The binder covered a mostly helical surface on a DNA polymerase beta domain protein region from Desulforamulus. Acidic side chains lay beside hydrophobic ones along the main helix, with loops and a short strand nearby. The binder was a nanobody of 118 residues, numbered here sequentially rather than by an antibody scheme. All structures and outcomes were computational predictions, untested by experiment.

Target sequence: MDQLPVNITQALEAFCQELRLKLPDNIVEMRLFGSVAKGLAAPDSDIDVLIVLKNKNELAKEIILDTQVEINLKYNVFISIVLKSQNEFTYPIFRQSLFFRNLQEEGVRL

Starting nanobody: QVQLQESGGGLVQAGGSLRLSCAASGSNIRNYGTGWYRQAPGKEREFVAAILRSGRTVYADSVKGRFTISRDNAKNTVYLQMNSLKPEDTAVYYCAVQDAANGYSMYWGQGTQVTVSS

Co-folded model of the target and the binder:
Amino acid sequence: MDQLPVNITQALEAFCQELRLKLPDNIVEMRLFGSVAKGLAAPDSDIDVLIVLKNKNELAKEIILDTQVEINLKYNVFISIVLKSQNEFTYPIFRQSLFFRNLQEEGVRL
Amino acid sequence: QVQLQESGGGLVQAGGSLRLSCAASGSNIRNYGTGWYRQAPGKEREFVAAILRSGRTVYADSVKGRFTISRDNAKNTVYLQMNSLKPEDTAVYYCAVQDAANGYSMYWGQGTQVTVSS
């Protein structure tokens, strides 16, 4: 990430901070991926974020969705979420996928 | 596809009040986070307030304590109550929704003019 627009940086910082506050002890990791992580962002590019949770329950899903929309509206950005449980993240078939390889090669830990 | 129509703008003296309405059609407003934005001539559009799907509200610092956003699901409408208006609140006000199932989609209204005279 050599340079990102200031609103994208501010949005990512706010998003991660809010989620860690609201989901204490449930976030295994968050990782930026896609074109923004690769430095190929266009003006209309999504900010693609993977979130891995210990427990992917309905309350956690609602908190993540609510926070995503709040940050998107406030900062005029397009955060898009891929949500996985820790179990799903460790499944052999997922870890053999092209998505997982790209994530390992190009993802940025948040 | 949701469509939005703003209303309630107009001319008001400083210290006065206005209530803006954002009426939705084509979808239920409760399925979206809804924001209000404003744009004064020669300035960039700025965030004013939002009401989230959960009902939680968010305000820009410049309007906190003076403006109140609310939602009436029965009328499929989001409101912005604007009190203690100042000349710097003069702008075209826009409502917008973001489809939470698709983080790409913002749907905008056409805007309503608010003019605050000193």

At the start, framework residues Y37 and F47 met the target around L73. In CDR2, L52, S54 and R56 faced target D66 and E70, while in CDR3, Q98, Y104 and M106 reached target N72, D46 and F78. Each candidate was made from the running best and compared with it.

Applied to the starting binder, Y104R in CDR3 was predicted to benefit binding. Tyrosine had simply rested against target D46. Arginine kept that contact and added a salt bridge to it, a hydrogen bond to the backbone of target D44, and packing against F78. A positive charge apparently suited this acidic loop, and the candidate became the running best.

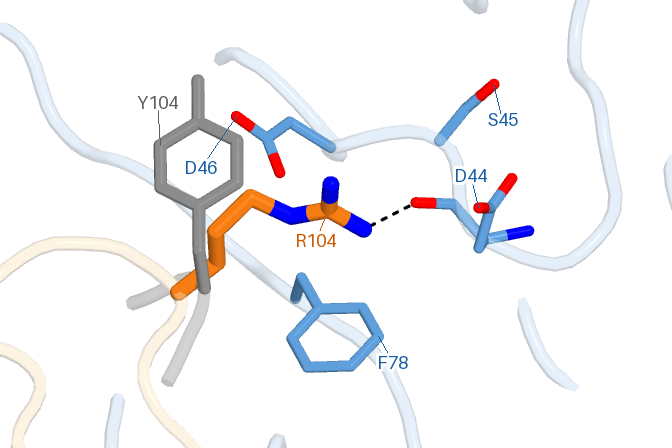
Y104R beside target D44, D46 and F78, with the old side chain gray, the new one orange and target residues blue. Each close-up shows one of several predicted models, with close polar atoms joined by dashes; a bond that most other predictions lack is treated as absent in the text.

For A100T in CDR3, the predicted outcome was no appreciable change in affinity. Alanine had grazed target L65, Q68 and V69, and threonine made no lasting contact. The extra bulk and hydroxyl evidently offered little, so alanine stayed.

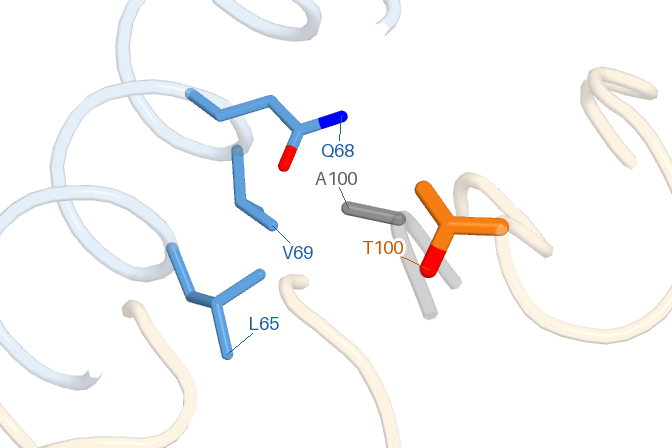
A100T near target L65, Q68 and V69.

S54I in CDR2 left the nanobody a weaker binder in the prediction. Serine had hydrogen-bonded to target D66, whereas isoleucine could only lie against it. Binder L52 also lost its contact with D66, although A100 gained one with target L65. Placing hydrocarbon where a carboxylate had found a polar partner was the likely cost.

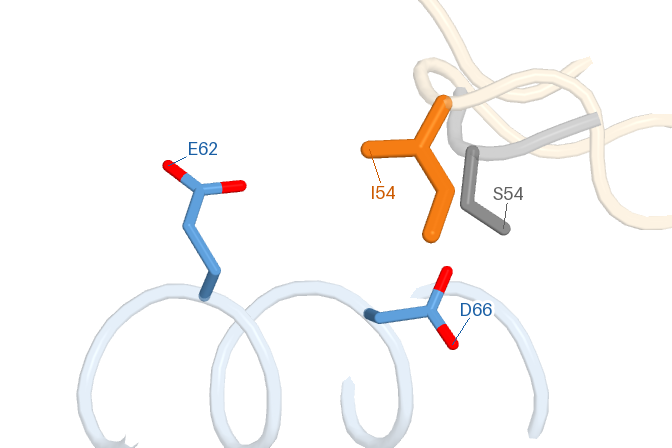
S54I near target E62 and D66.

With G103P in CDR3, predicted affinity rose above the running best. Glycine had made no steady contact, while proline lightly touched target Q68, N72, F78, I79 and S80. Elsewhere, binder A100 settled against target L65, and backbone hydrogen bonds formed from A100 to target Q68 and from S54 to target D66. Proline restricts the backbone and may have held the loop in a favorable shape. It was carried forward.

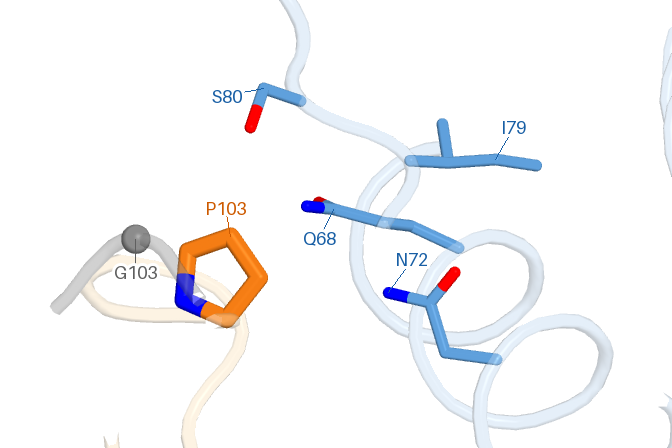
G103P near target Q68, N72, I79 and S80.

The mutant combining S54L and V58I in CDR2 with D99S in CDR3 was expected to bind less tightly than the running best. Leucine gave up serine's hydrogen bonding to target D66 and only skimmed E62, and binder L52 again lost contact with D66. Positions 58 and 99 kept their contacts with target E70 and V69. The resemblance to S54I suggested position 54 as the cause, though it was not isolated.

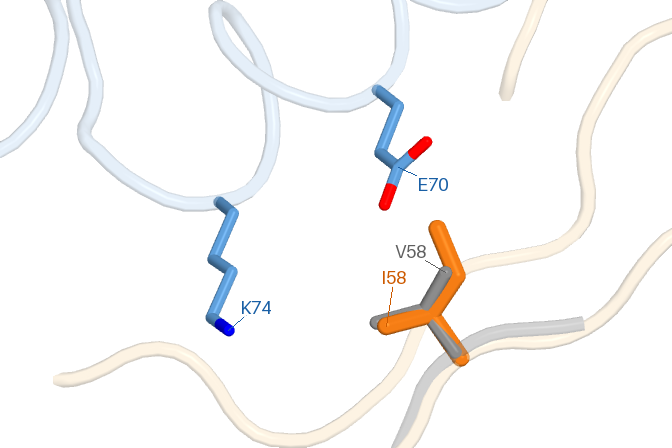
V58I near target E70 and K74.

N28S in CDR1 was predicted to be neutral for binding. Neither asparagine nor serine engaged the target steadily, and the running best stood.

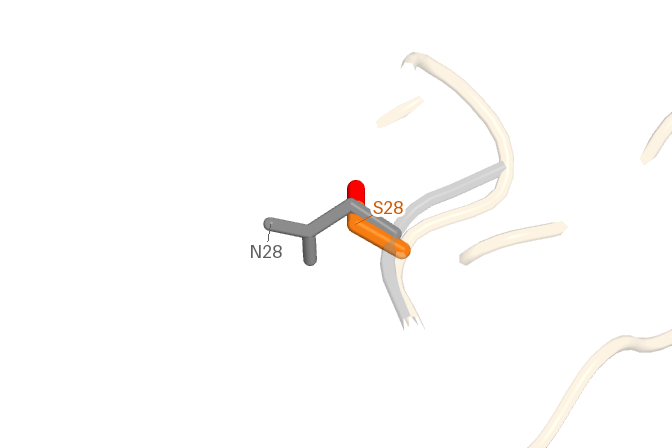
N28S, with no target residue close enough to be drawn.

For N102S in CDR3, the prediction was essentially unchanged affinity. Although it adjoined P103, this position made no persistent target contact with either side chain, and asparagine remained.

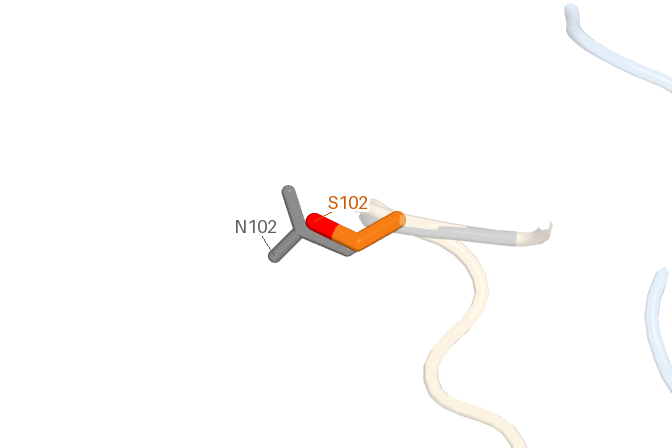
N102S, with no target residue close enough to be drawn.

Together, G35N in CDR1, V58T in CDR2 and R104Y in CDR3 left a far weaker predicted binder. No reliable binding arrangement emerged, so the new contacts were unknown. Reverting to tyrosine removed the charge that had paired with target D46, and asparagine added bulk where glycine had just reached target L73. Valine had rested on target E70. The loss could not be assigned to any one substitution.

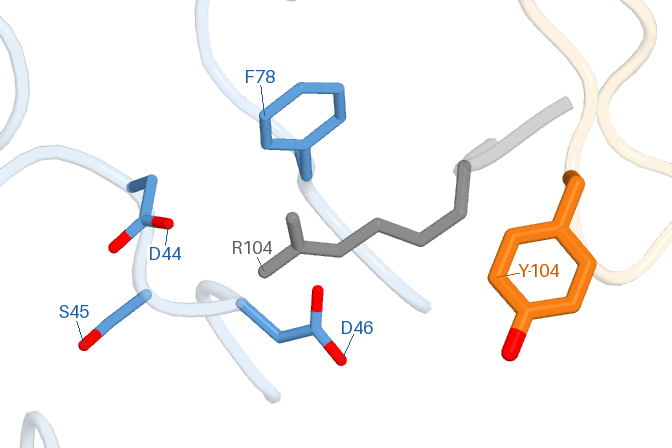
R104Y near target D44, D46 and F78, with the variant laid onto the earlier design's pose.

With L52K in CDR2, predicted affinity sank far below the running best. Leucine had nestled against target D66, V69 and E70, but the lysine variant could not be placed with confidence. Despite the neighboring acids, this site seemed to need hydrophobic packing more than a positive charge.

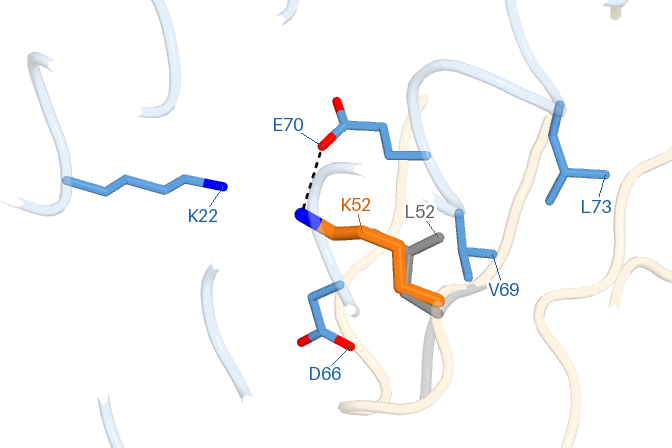
L52K among target D66, V69, E70 and L73.

The N31D mutant was expected to bind about as well as the running best. This CDR1 position had no stable target contact before or after. Binder P103 pressed more closely against target F78, without evident benefit, and the substitution was not kept.

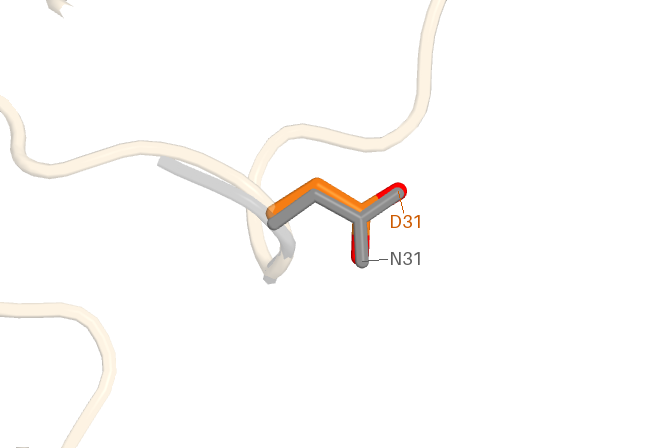
N31D, with no target residue close enough to be drawn.

Q98E in CDR3 was predicted to be severely detrimental to binding. Glutamate retained glutamine's hydrogen bond and packing with target N72, and both it and binder Y37 gained packing against target L73. The contacts therefore did not explain the loss. One possibility was the cost of burying a negative charge beside hydrophobic residues.

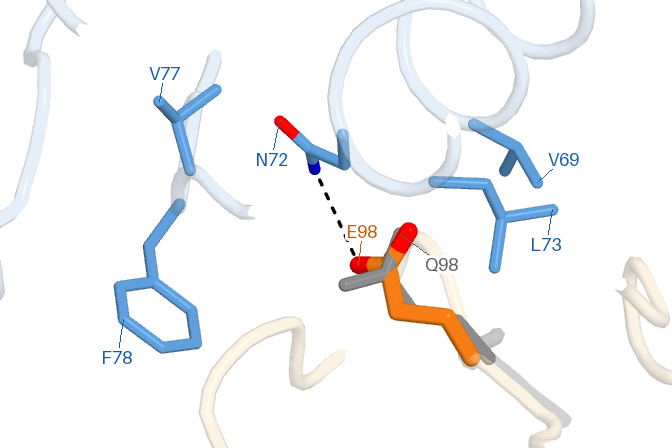
Q98E near target V69, N72 and L73.

For V58T in CDR2 with Q98L and M106R in CDR3, the predicted outcome was little change in affinity. Threonine only brushed target E70 and K74. Leucine exchanged the hydrogen bond to target N72 for broader packing across V69, N72 and L73. Arginine, where methionine had grazed target L73, hydrogen-bonded to N76 and to the backbone of N72 and V77. Gains and losses may have canceled, and none of the substitutions was adopted.

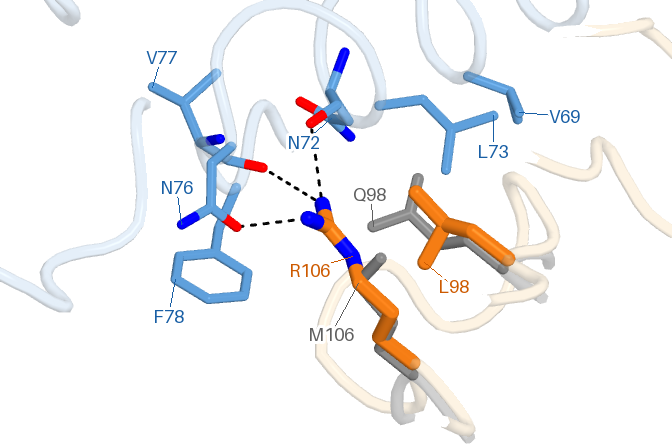
Q98L and M106R near target N72, L73, N76 and V77.

G33S in CDR1, with R53H and S54K in CDR2, left the nanobody a much weaker binder by prediction. Position 33 still skimmed target V69 and L73, but histidine lost arginine's slight contact with target D66, and lysine abandoned serine's hydrogen bonding to it. Binder L52 also lost its packing with target V69, and Q98 its hold on target N72. The disturbance was widespread and its source unresolved.

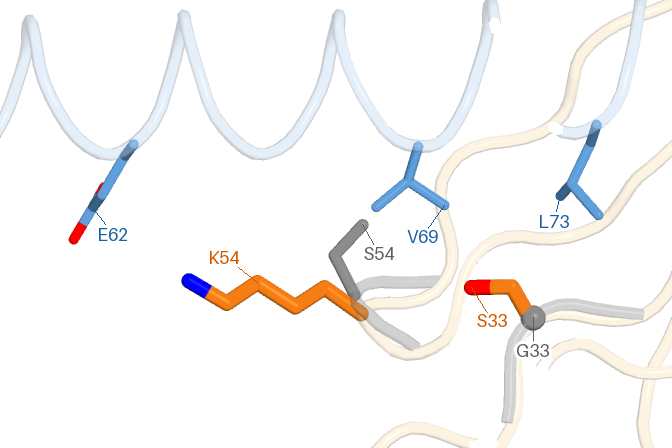
S54K and G33S near target E62, V69 and L73, with the old binder laid onto the new pose.

The L52R variant's predicted affinity fell far below the running best. As with lysine, no dependable complex was modelled. This strengthened the inference that a long, charged side chain could not replace leucine against target D66, V69 and E70.

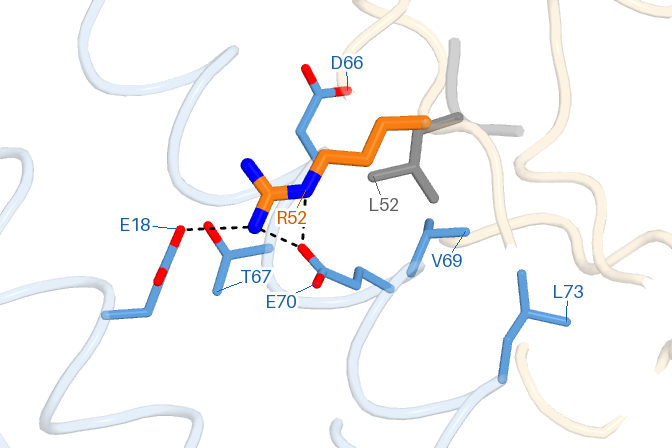
L52R among target D66, V69, E70 and L73.

The P103N mutant was expected to bind less tightly than the running best. Where proline had touched lightly, asparagine hydrogen-bonded to the backbone of target I79 and lay against S80. However, the backbone hydrogen bonds from binder S54 and A100 that had arrived with proline disappeared, as did the packing of R104 against target F78. Proline's value thus seemed to lie in organizing other contacts.

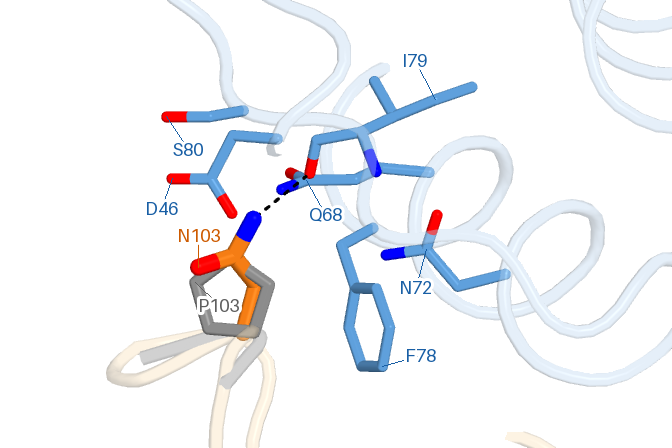
P103N near target F78, I79 and S80.

Applied together, G33F and T34M in CDR1 and V58D in CDR2 were predicted to be highly detrimental to binding. The model found no convincing placement. Larger side chains may have crowded target V69 and L73, which the old CDR1 residues had only just reached, and aspartate may have been repelled by target E70. These possibilities could not be separated.

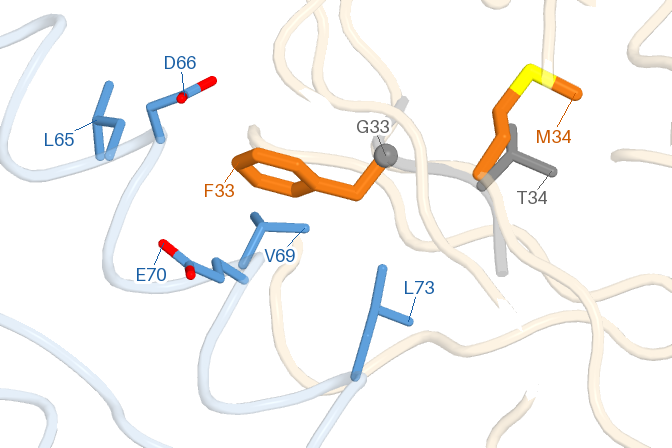
G33F and T34M near target V69 and L73, with the variant laid onto the earlier design's pose.

For G33T alone, the predicted outcome was a large loss of affinity. Threonine still grazed target V69 but no longer L73. Binder Y37 lost its hydrogen bond to the backbone of target L73, L52 its packing with target E70, and S54 its backbone hydrogen bond to target D66. Glycine probably allowed a close approach to the helix, consistent with the earlier candidates carrying serine or phenylalanine here.

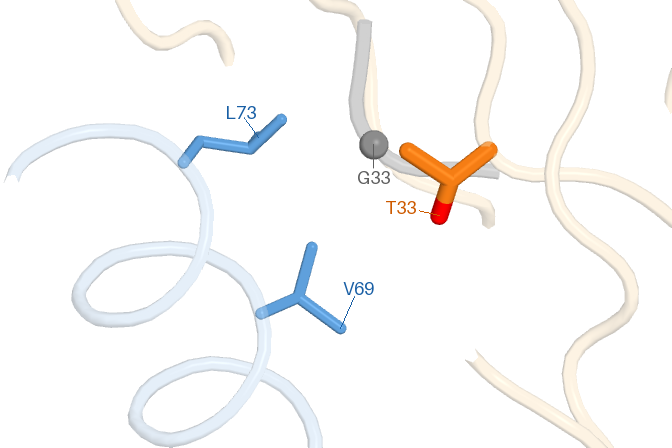
G33T near target V69 and L73.

L52I left a weaker predicted binder, though the loss was milder than with lysine or arginine. Isoleucine retained contact with target D66 and E70 but not V69. Binder A50 gained packing with target L73, while R56 lost its salt bridge to target D66. Shape evidently mattered as well as hydrophobicity, since isoleucine branches closer to the backbone than leucine.

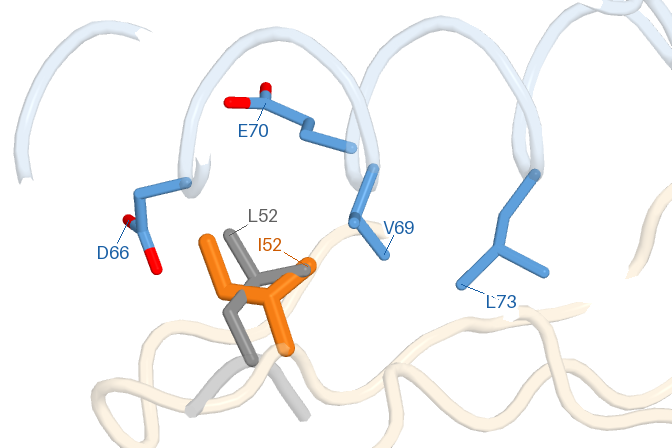
L52I among target D66, V69, E70 and L73.

With V58T in CDR2 and D99R and M106Y in CDR3, predicted affinity rose above the running best. Threonine loosened the contact with target E70, and arginine merely brushed target V69, as aspartate had. Tyrosine, replacing methionine's glancing contact, lay against target N72, L73 and F78 and hydrogen-bonded to the backbone of N72 and V77. Binder P103 also settled against target I79. Tyrosine's ring and hydroxyl offered the most visible explanation, but the charge reversal at 99 might have helped against this acidic surface. All three were kept, with the credit unresolved.

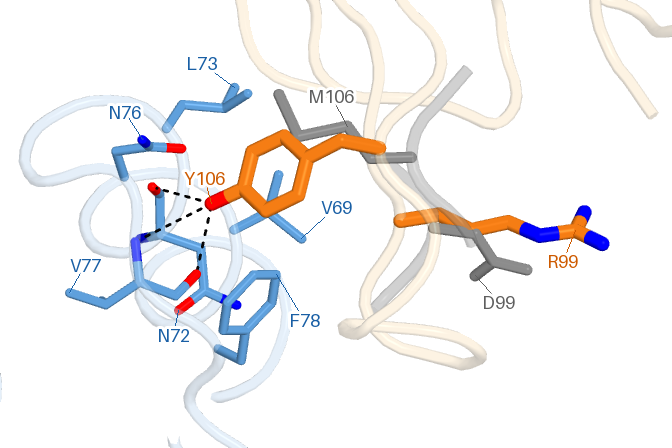
M106Y and D99R near target V69, N72, L73, V77 and F78.

That candidate was the best overall. Carrying V58T, D99R, G103P, Y104R and M106Y, it had a confidently modelled interface and was predicted to bind far better than the starting nanobody.

Final nanobody: QVQLQESGGGLVQAGGSLRLSCAASGSNIRNYGTGWYRQAPGKEREFVAAILRSGRTTYADSVKGRFTISRDNAKNTVYLQMNSLKPEDTAVYYCAVQRAANPRSYYWGQGTQVTVSS

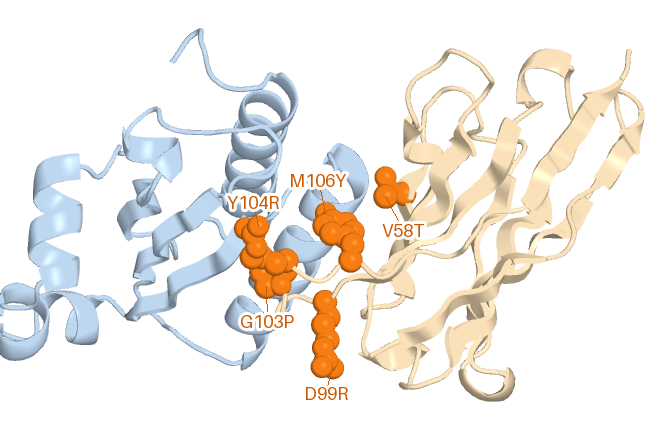
The final complex, with the target pale blue, the binder pale orange and side chains that differ from the start as orange spheres.

Against this target, the predictions favored a close fit along the helix. Binder G33 left room near target V69 and L73, leucine at 52 spanned target D66, V69 and E70, and a small hydrogen-bonding serine at 54 met target D66. Framework Y37 and F47 held the region around target L73, while R53 and R56 formed salt bridges with the helix's acids, although none of these four was tested alone. In CDR3, the predictions favored an uncharged residue such as glutamine at 98 beside target N72, a rigid proline at 103, and a positive arginine at 104 for target D46. Tyrosine at 106, supported only in combination, supplied both packing and hydrogen bonding around target N72, V77 and F78.

The predictions argued against added bulk at binder position 33, positive charge or beta branching at 52, large side chains at 54, and negative charge at 98. The substitutions tried at 28, 31, 100 and 102 made little difference. Positive charge was favored where it could reach an acid without displacing a snug hydrophobic contact or an established hydrogen bond.